# A helical minibinder on a bacterial antidote protein

The surface covered on this bacterial addiction module antidote protein was mostly helical, with aromatic and aliphatic side chains bordered by polar and charged ones. A 91-residue minibinder met it chiefly through helices 1 and 4. Every structure and binding outcome described here was computed, not measured.

Target sequence: MNSGTSRPHDEAVVEMLKADPEFANEYLAVALEQADQPGGQQALLAALRHIAEAQGMSAVAERAGMPRESLYRALSPRGNPTLKTWLAVLNATGLHLSVVRPH

Starting binder: SKLPKLLIKLHMIYEKFIEFFENGDPDSQESLKDFINEAIEVAVSGNNEDLAELFKKLLEIVEKGSDDEDSIVEFEEIFDEILEKILEKLQ

A model of the two together, with the target as the first chain:
């Protein structure tokens, strides 16, 4: 019922991303590769949330130009951010989308 | 490395386990088994047989289909062990 509640495994991933920020690129890239599979879009949103939490939600929200509460809702398990919002958050975390062809 | 892919699969597994526990829905049970089997394949392909064996234990719990408190606790204990091992291997 409380869709925004942090779980122990989410916290552990966030702590790892704080310790090794360079892992964020590989983590998000793999989430993107899985995004077209069942559950993949939700997992992609969660991956971006973990990265944002590792950098600090308030700081990311400020850089993205949105209220902290709006960022929280956008990245929640039930969130459905617009493309504009998604890109703003991604850029605020220092990351950039790229597209590759499947083989 | 296959470890980042296993982290993504763990997230999918946990979300589906919550749906299965709350609803008891056969579709949720089947999806959960599919995610776990995919994770086993990823673990084997990455030479992580220790992780593959733990995922097989999760699969056994889901295949029994019990949603009682003992089954939930057992699932969560094994899930946490998998997560801990993945994070240790990533360091």
């Amino acid at each position: 019922m409380n869709s925004g509640t942090s779980r122990p495994h989410d916290e552990a991933v966030v702590e790892m991303l704080k310790a090794d920020p360079e892992f964020a690129n590989e983590y998000l890239a793999v989430a993107l590769e899985q995004a077209d599979q069942p559950g993949g879009q939700q997992a992609l949103l969660a991956a971006l949330r973990h990265i944002a939490e590792a950098q600090g939600m308030s700081a990311v929200a400020e850089r993205a130009g949105m209220p902290r509460e709006s960022l929280y809702r956008a990245l929640s398990p039930r969130g459905n951010p617009t493309l504009k919002t998604w890109l703003a958050v991604l850029n605020a975390t220092g990351l950039h989308l790229s597209v590759v062809r499947p083989h | 490395s296959k470890l980042p892919k296993l982290l993504i699969k763990l997230h999918m597994i946990y979300e589906k386990f919550i749906e299965f526990f709350e609803n008891g829905d056969p579709d949720s049970q089947e999806s959960l088994k599919d995610f776990i089997n995919e994770a086993i394949e990823v673990a084997v392909s990455g030479n992580n047989e220790d992780l593959a064996e733990l995922f097989k234990k999760l699969l056994e719990i889901v295949e029994k289909g019990s949603d009682d408190e003992d089954s939930i606790v057992e699932f969560e204990e094994i899930f946490d062990e998998i997560l801990e091992k993945i994070l240790e291997k990533l360091q």

Each variant made swaps in the parent, meaning the best binder design so far.

## Helix 1 and the adjoining face of helix 4

The first variant combined Ser1→Leu, in a loop grazing target Glu26, with Tyr14→Glu in helix 1, where the ring lay against target Arg7 and His9. With both installed, the binder was predicted to be far inferior. Leu1 found no steady partner. Glu14 kept the ring's neighbours but sat near target Asp10, suggesting charge repulsion, although neither swap was tested alone.

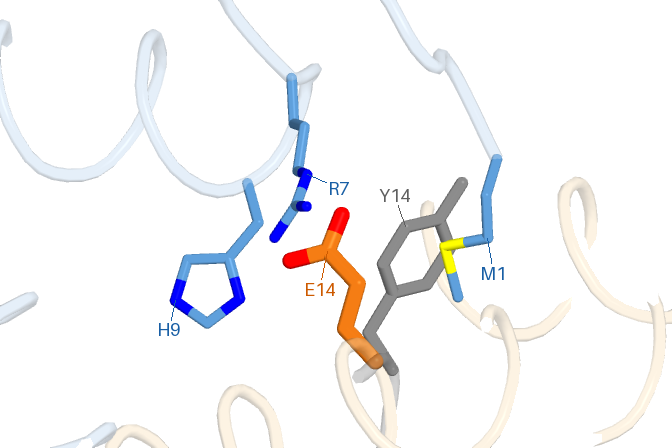
Tyr14→Glu beside target Met1, Arg7 and His9, with the old side chain gray, the new orange and target residues blue. Each close-up shows one of several predicted models, with close polar atoms joined by dashes; a bond that most other predictions lack is treated as absent in the text.

Pro4→Tyr changed a helix 1 residue resting on target Phe23, Glu26 and Val30, while Leu87→Trp changed a helix 4 contact with target Ala12 and Met16. The pair was predicted to reduce affinity sharply. Tyr4 kept the same partners, but Trp87 lost Ala12 and binder Leu7 lost target Tyr27. One or both rings may have been too bulky.

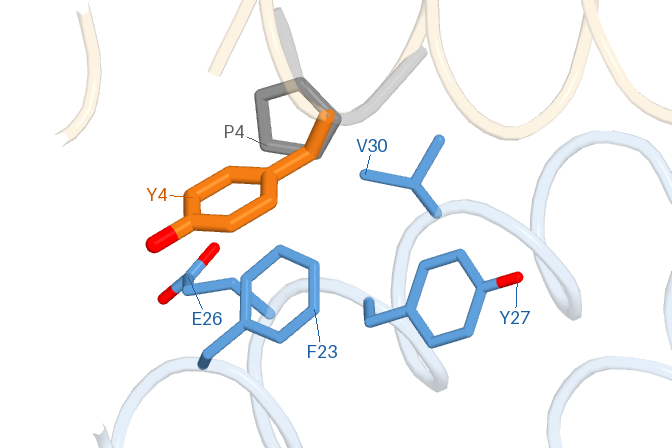
Pro4→Tyr among target Phe23, Glu26, Tyr27 and Val30.

Pro4→Gly removed the same proline, alongside Ile8→Val, where isoleucine touched target Tyr27, Ala31 and Gln34. These swaps left a weaker binder in the model. Val8 kept those contacts and added target Val30, and binder Ser1 gained hydrogen bonding to target Glu26, but Gly4 only skimmed the surface. Glycine's flexibility and missing side chain were plausible costs, though valine could have contributed.

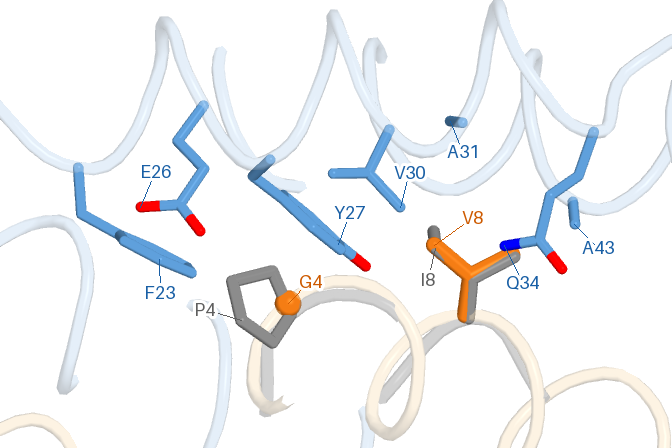
Ile8→Val and Pro4→Gly with target Phe23, Glu26, Tyr27, Val30, Ala31 and Gln34.

His11→Tyr enlarged a helix 1 ring seated against target Ala43 and Ala46. Relative to the parent, computed binding deteriorated greatly. Tyr11 instead met target Arg7 and His50 and hydrogen-bonded to Asp10, while binder Met12 traded target Ala43 for Gln34. The larger ring probably did not fit the original seat.

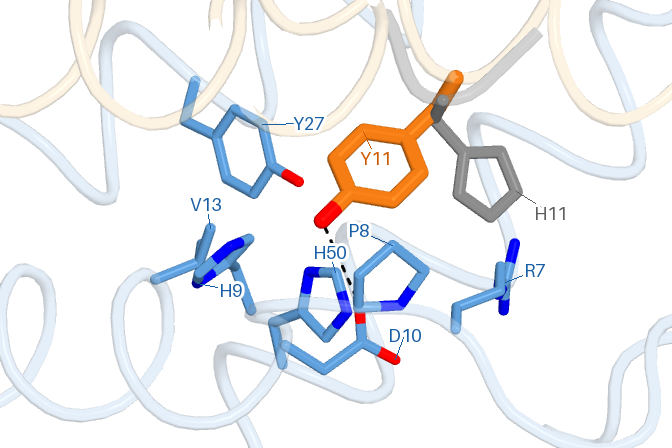
His11→Tyr near target Arg7, Asp10, Tyr27 and His50.

Lys9→Leu replaced a helix 1 side chain hydrogen-bonded to target Gln34 and Gln37. It counted as a predicted loss for binding. Leu9 made no lasting contact, and binder Phe35 parted from target Pro38. The glutamine amides seemed to need a polar partner.

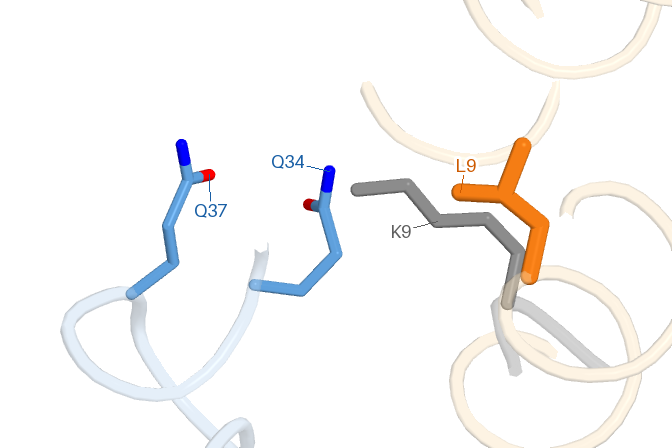
Lys9→Leu opposite target Gln34 and Gln37.

Phe79→Thr removed a helix 4 ring that leaned on target His9. With threonine installed, the binder was expected to be inferior. Thr79 scarcely reached the histidine, and contacts gained elsewhere apparently did not make up for the broad aromatic face.

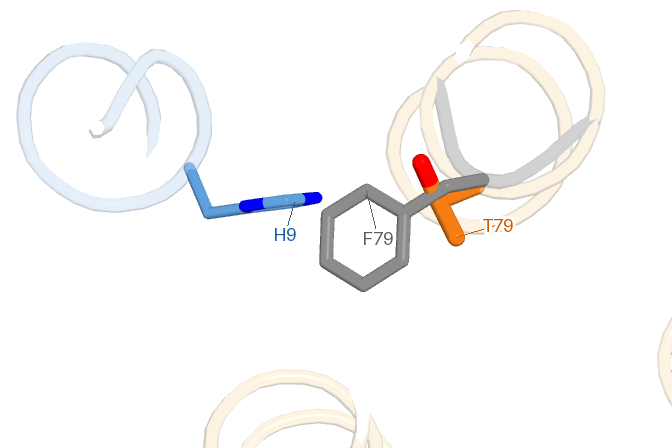
Phe79→Thr beside target His9.

## Around target Phe23 and Tyr27

Leu7→Val shortened a helix 1 contact with target Phe23 and Tyr27, and Phe79→Leu replaced the ring beside target His9. Compared with the parent, the variant was predicted to lose much affinity. Val7 held only Tyr27, and Leu79 had no stable contact. Lost packing at either site could have been responsible.

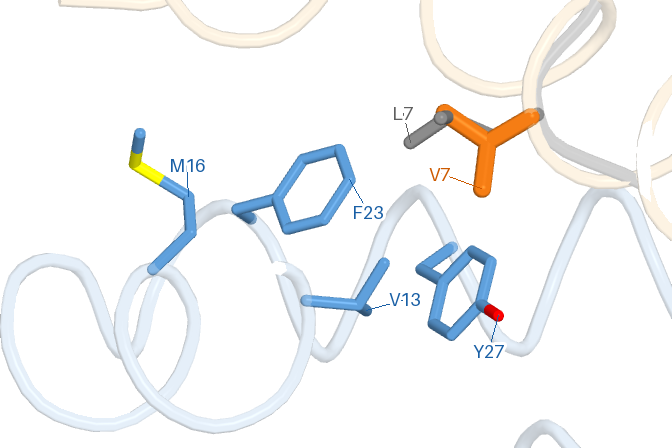
Leu7→Val with target Val13, Met16, Phe23 and Tyr27.

Ile8→Met altered the side chain nestled against target Tyr27, Ala31 and Gln34. It left the modelled binder weaker. Met8 exchanged Gln34 for target Ala43, and binder Lys9 lost its hydrogen bond to target Gln37. Compact, branched isoleucine probably matched this surface better than a flexible chain.

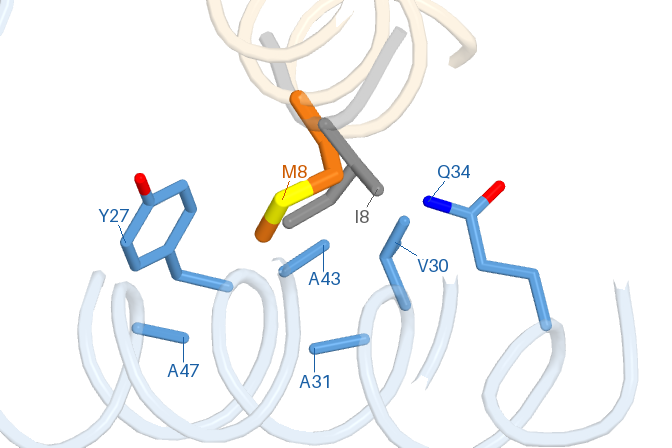
Ile8→Met among target Tyr27, Ala31, Gln34 and Ala43.

Leu7→Tyr put a phenol where leucine had met target Phe23 and Tyr27. Predicted binding deteriorated severely. The complex could not be modelled reliably, so no contacts explained the result, and crowding remained only a guess.

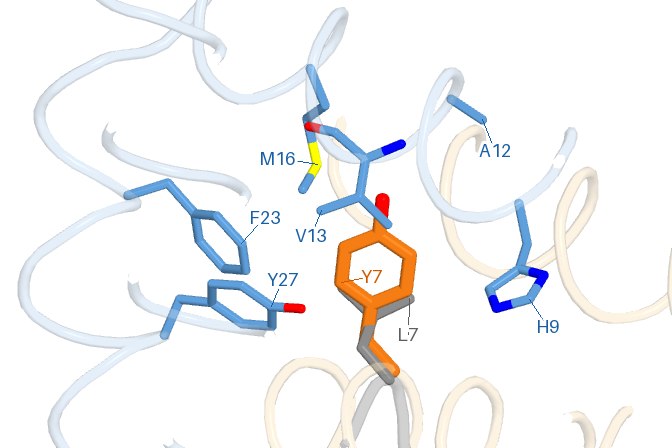
Leu7→Tyr laid onto the parent's pose, near target Val13, Met16, Phe23 and Tyr27.

Leu7→Ile rebranched that same side chain, while Glu15→Asp shortened the helix 1 acid salt-bridged to target Arg7. The pair amounted to a predicted setback. Ile7 still touched both aromatic rings and Asp15 kept the bridge, so the contacts offered no clear reason.

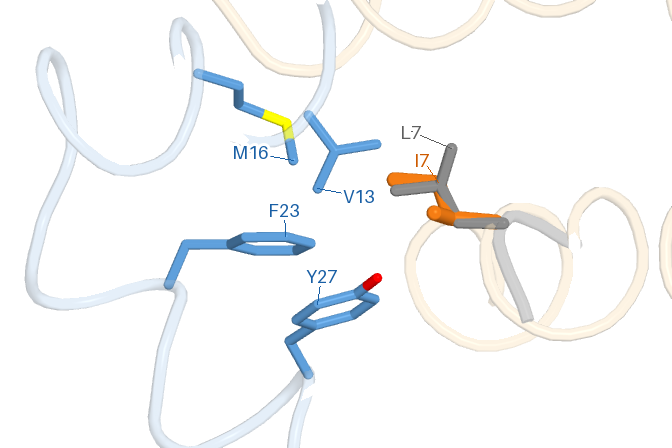
Leu7→Ile against target Val13, Met16, Phe23 and Tyr27.

## Polar contacts along helix 1

His11→Gln exchanged the ring over target Ala43 and Ala46 for an amide. With glutamine in place, the binder was computed to be inferior. Gln11 left the alanines and hydrogen-bonded to target Tyr27 and His50. As with tyrosine, new polar bonds seemed a poor trade for histidine's fit, perhaps because they came at the expense of bonds to water.

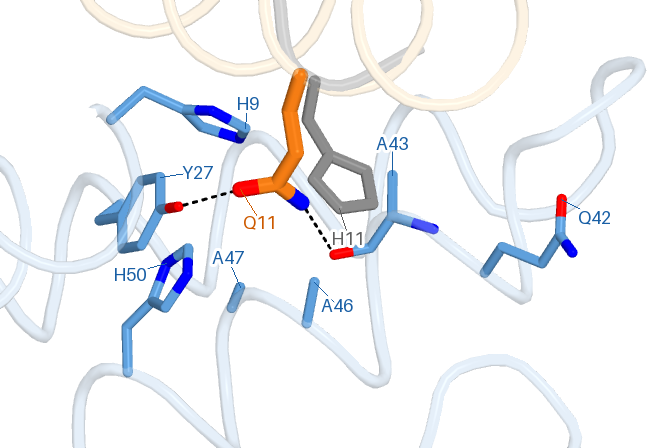
His11→Gln with target Tyr27, Ala43, Ala46 and His50.

Glu15→Ala deleted the carboxylate paired with target Arg7. The swap was predicted to reduce affinity steeply. Ala15 had no persistent partner, and binder His11 shifted from target Ala46 toward Tyr27. This single swap pointed to the salt bridge as an anchor.

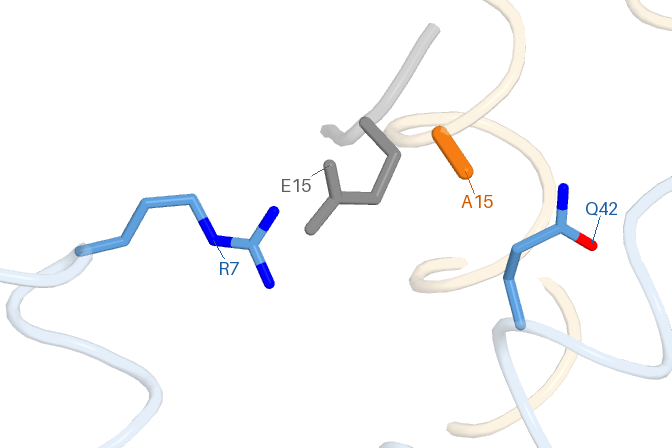
Glu15→Ala near target Arg7 and Gln42.

Lys9→Gln changed the hydrogen-bond donor to target Gln34 and Gln37, and Glu38→Thr changed a helix 2 residue that brushed Gln37. Together they left an about equally good binder in the prediction. Gln9 still bonded to Gln34, while Thr38 made no steady contact. Set beside the leucine variant, this suggested that hydrogen bonding mattered more than charge at position 9.

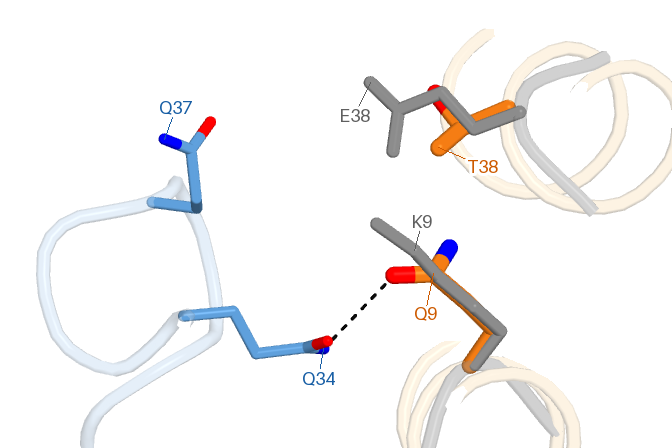
Lys9→Gln and Glu38→Thr beside target Gln34 and Gln37.

Glu15→Ile replaced the partner of target Arg7, and Leu83→Ile reshaped a helix 4 contact with target His9. Modelled binding fell far below the parent's. Ile83 retained His9, while Ile15 lay against target Gln42. The missing salt bridge was the likelier cause, given the alanine result.

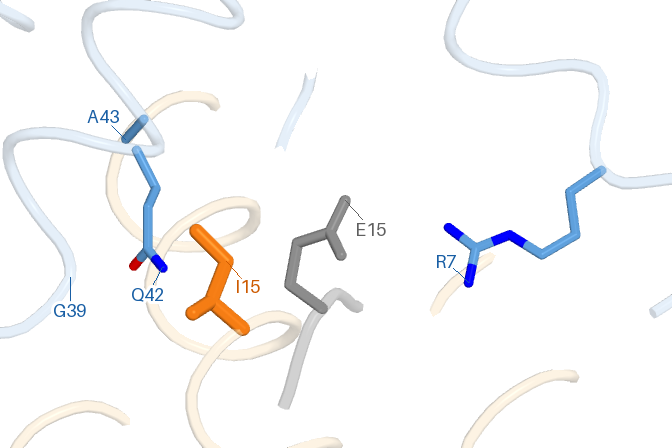
Glu15→Ile with target Arg7, Gly39, Gln42 and Ala43.

## The margins near target Val30 and Arg7

Lys5→Asp reversed the charge of a helix 1 residue lying across target Val30 and Gln34. The swap was essentially neutral for predicted binding, and the starting design remained the parent. Asp5 kept Val30, lost Gln34 and sat near the like-charged target Glu33. Lysine's positive charge therefore appeared dispensable.

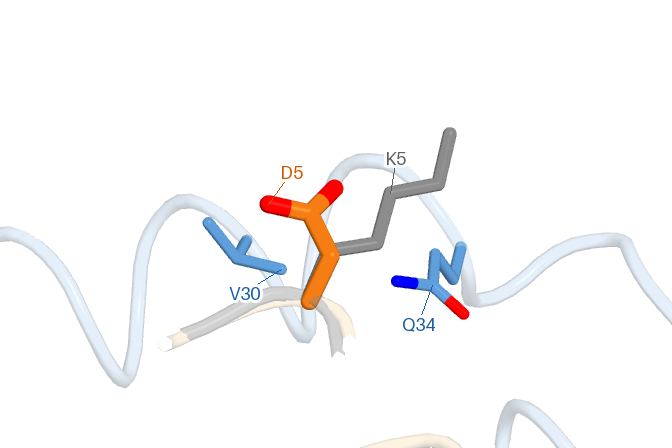
Lys5→Asp over target Val30 and Gln34.

Lys5→Leu made the same contact with target Val30 and Gln34 purely aliphatic. With leucine installed, the binder was predicted to be superior, and it became the new parent. Leu5 touched the same residues, probably covering the valine more favorably with no charged tip to keep hydrated.

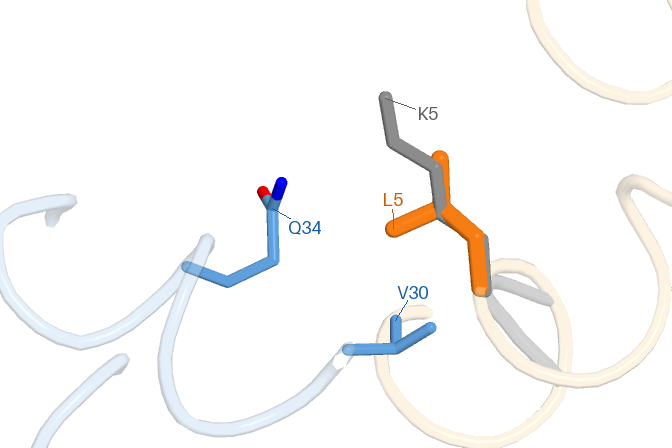
Lys5→Leu over target Val30 and Gln34.

On the Leu5 parent, Tyr14→Ala removed the ring against target Arg7 and His9, and Glu15→Asp shortened the acid bridging to Arg7. The pair was predicted roughly to preserve affinity and was not carried forward. Ala14 only grazed His9, but Asp15 maintained the bridge. The ring seemed expendable, which suggested that the earlier Glu14 variant suffered from something other than its removal.

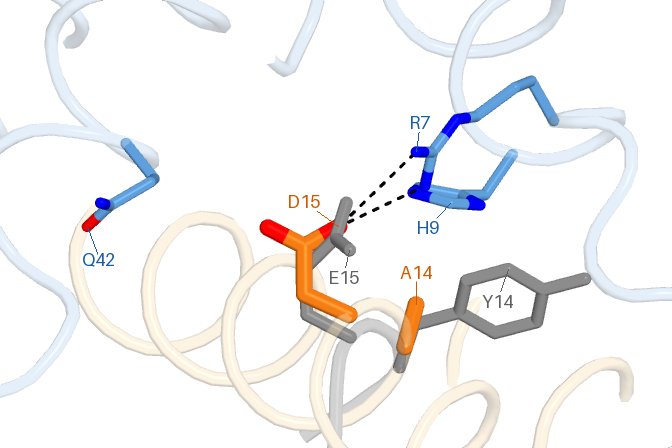
Tyr14→Ala and Glu15→Asp near target Arg7, His9 and Gln42.

Pro4→Ala replaced the proline on target Phe23, Glu26 and Val30, while Leu87→Ala trimmed the contact with target Ala12 and Met16. These swaps left a stronger predicted binder, and both were kept. Ala4 retained proline's partners. Ala87 hardly reached Met16, but binder Leu7 and Ile86 now met it, and binder Ser1 formed a backbone hydrogen bond with target Glu26. Smaller side chains may have let the helices settle closer, though neither swap could be credited alone.

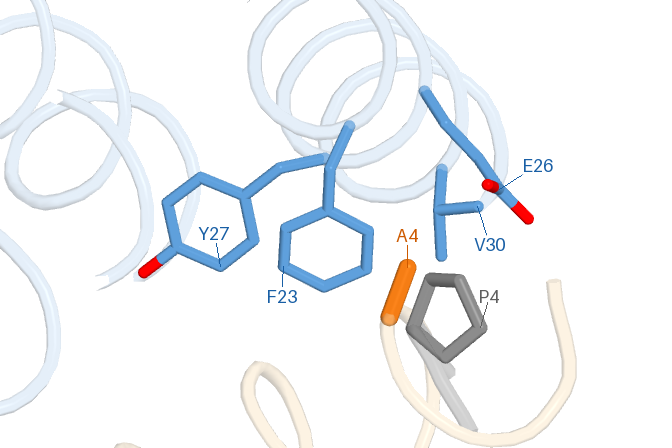
Pro4→Ala among target Phe23, Glu26, Tyr27 and Val30.

## The whole interface

The best design carried Pro4→Ala, Lys5→Leu and Leu87→Ala. Its interface was modelled with confidence, and its predicted binding was far better than that of the starting design.

Final binder: SKLALLLIKLHMIYEKFIEFFENGDPDSQESLKDFINEAIEVAVSGNNEDLAELFKKLLEIVEKGSDDEDSIVEFEEIFDEILEKIAEKLQ

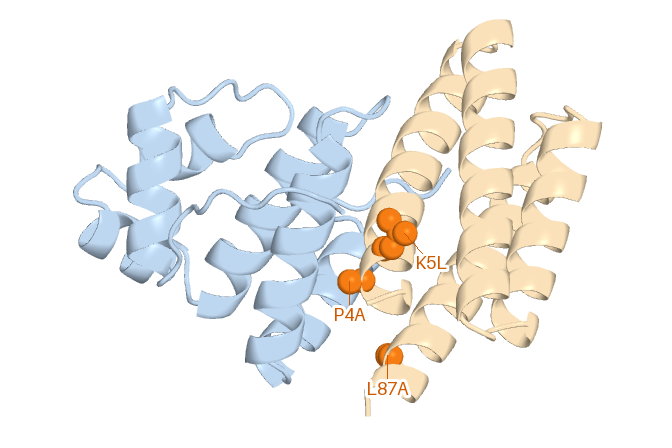
The final complex, with the target pale blue, the binder pale orange and side chains that differ from the start as orange spheres.

The predictions favored a binder whose helix 1 offered Leu7 to target Phe23 and Tyr27, Ile8 to target Tyr27, Ala31 and Gln34, and His11 to target Ala43 and Ala46. They also favored an acid at binder position 15 for target Arg7, a hydrogen-bonding side chain at 9 for target Gln34, and phenylalanine at 79 for target His9. Around these, they preferred hydrophobic leucine at 5 and alanines, tested together, at 4 and 87.

The models disfavored tyrosine at binder position 7 or 11, loss of the acid at 15, leucine at 9 and smaller side chains at 79. On the less certain evidence of paired swaps, they also argued against an acid at 14, glycine at 4, and bulky rings at 4 and 87.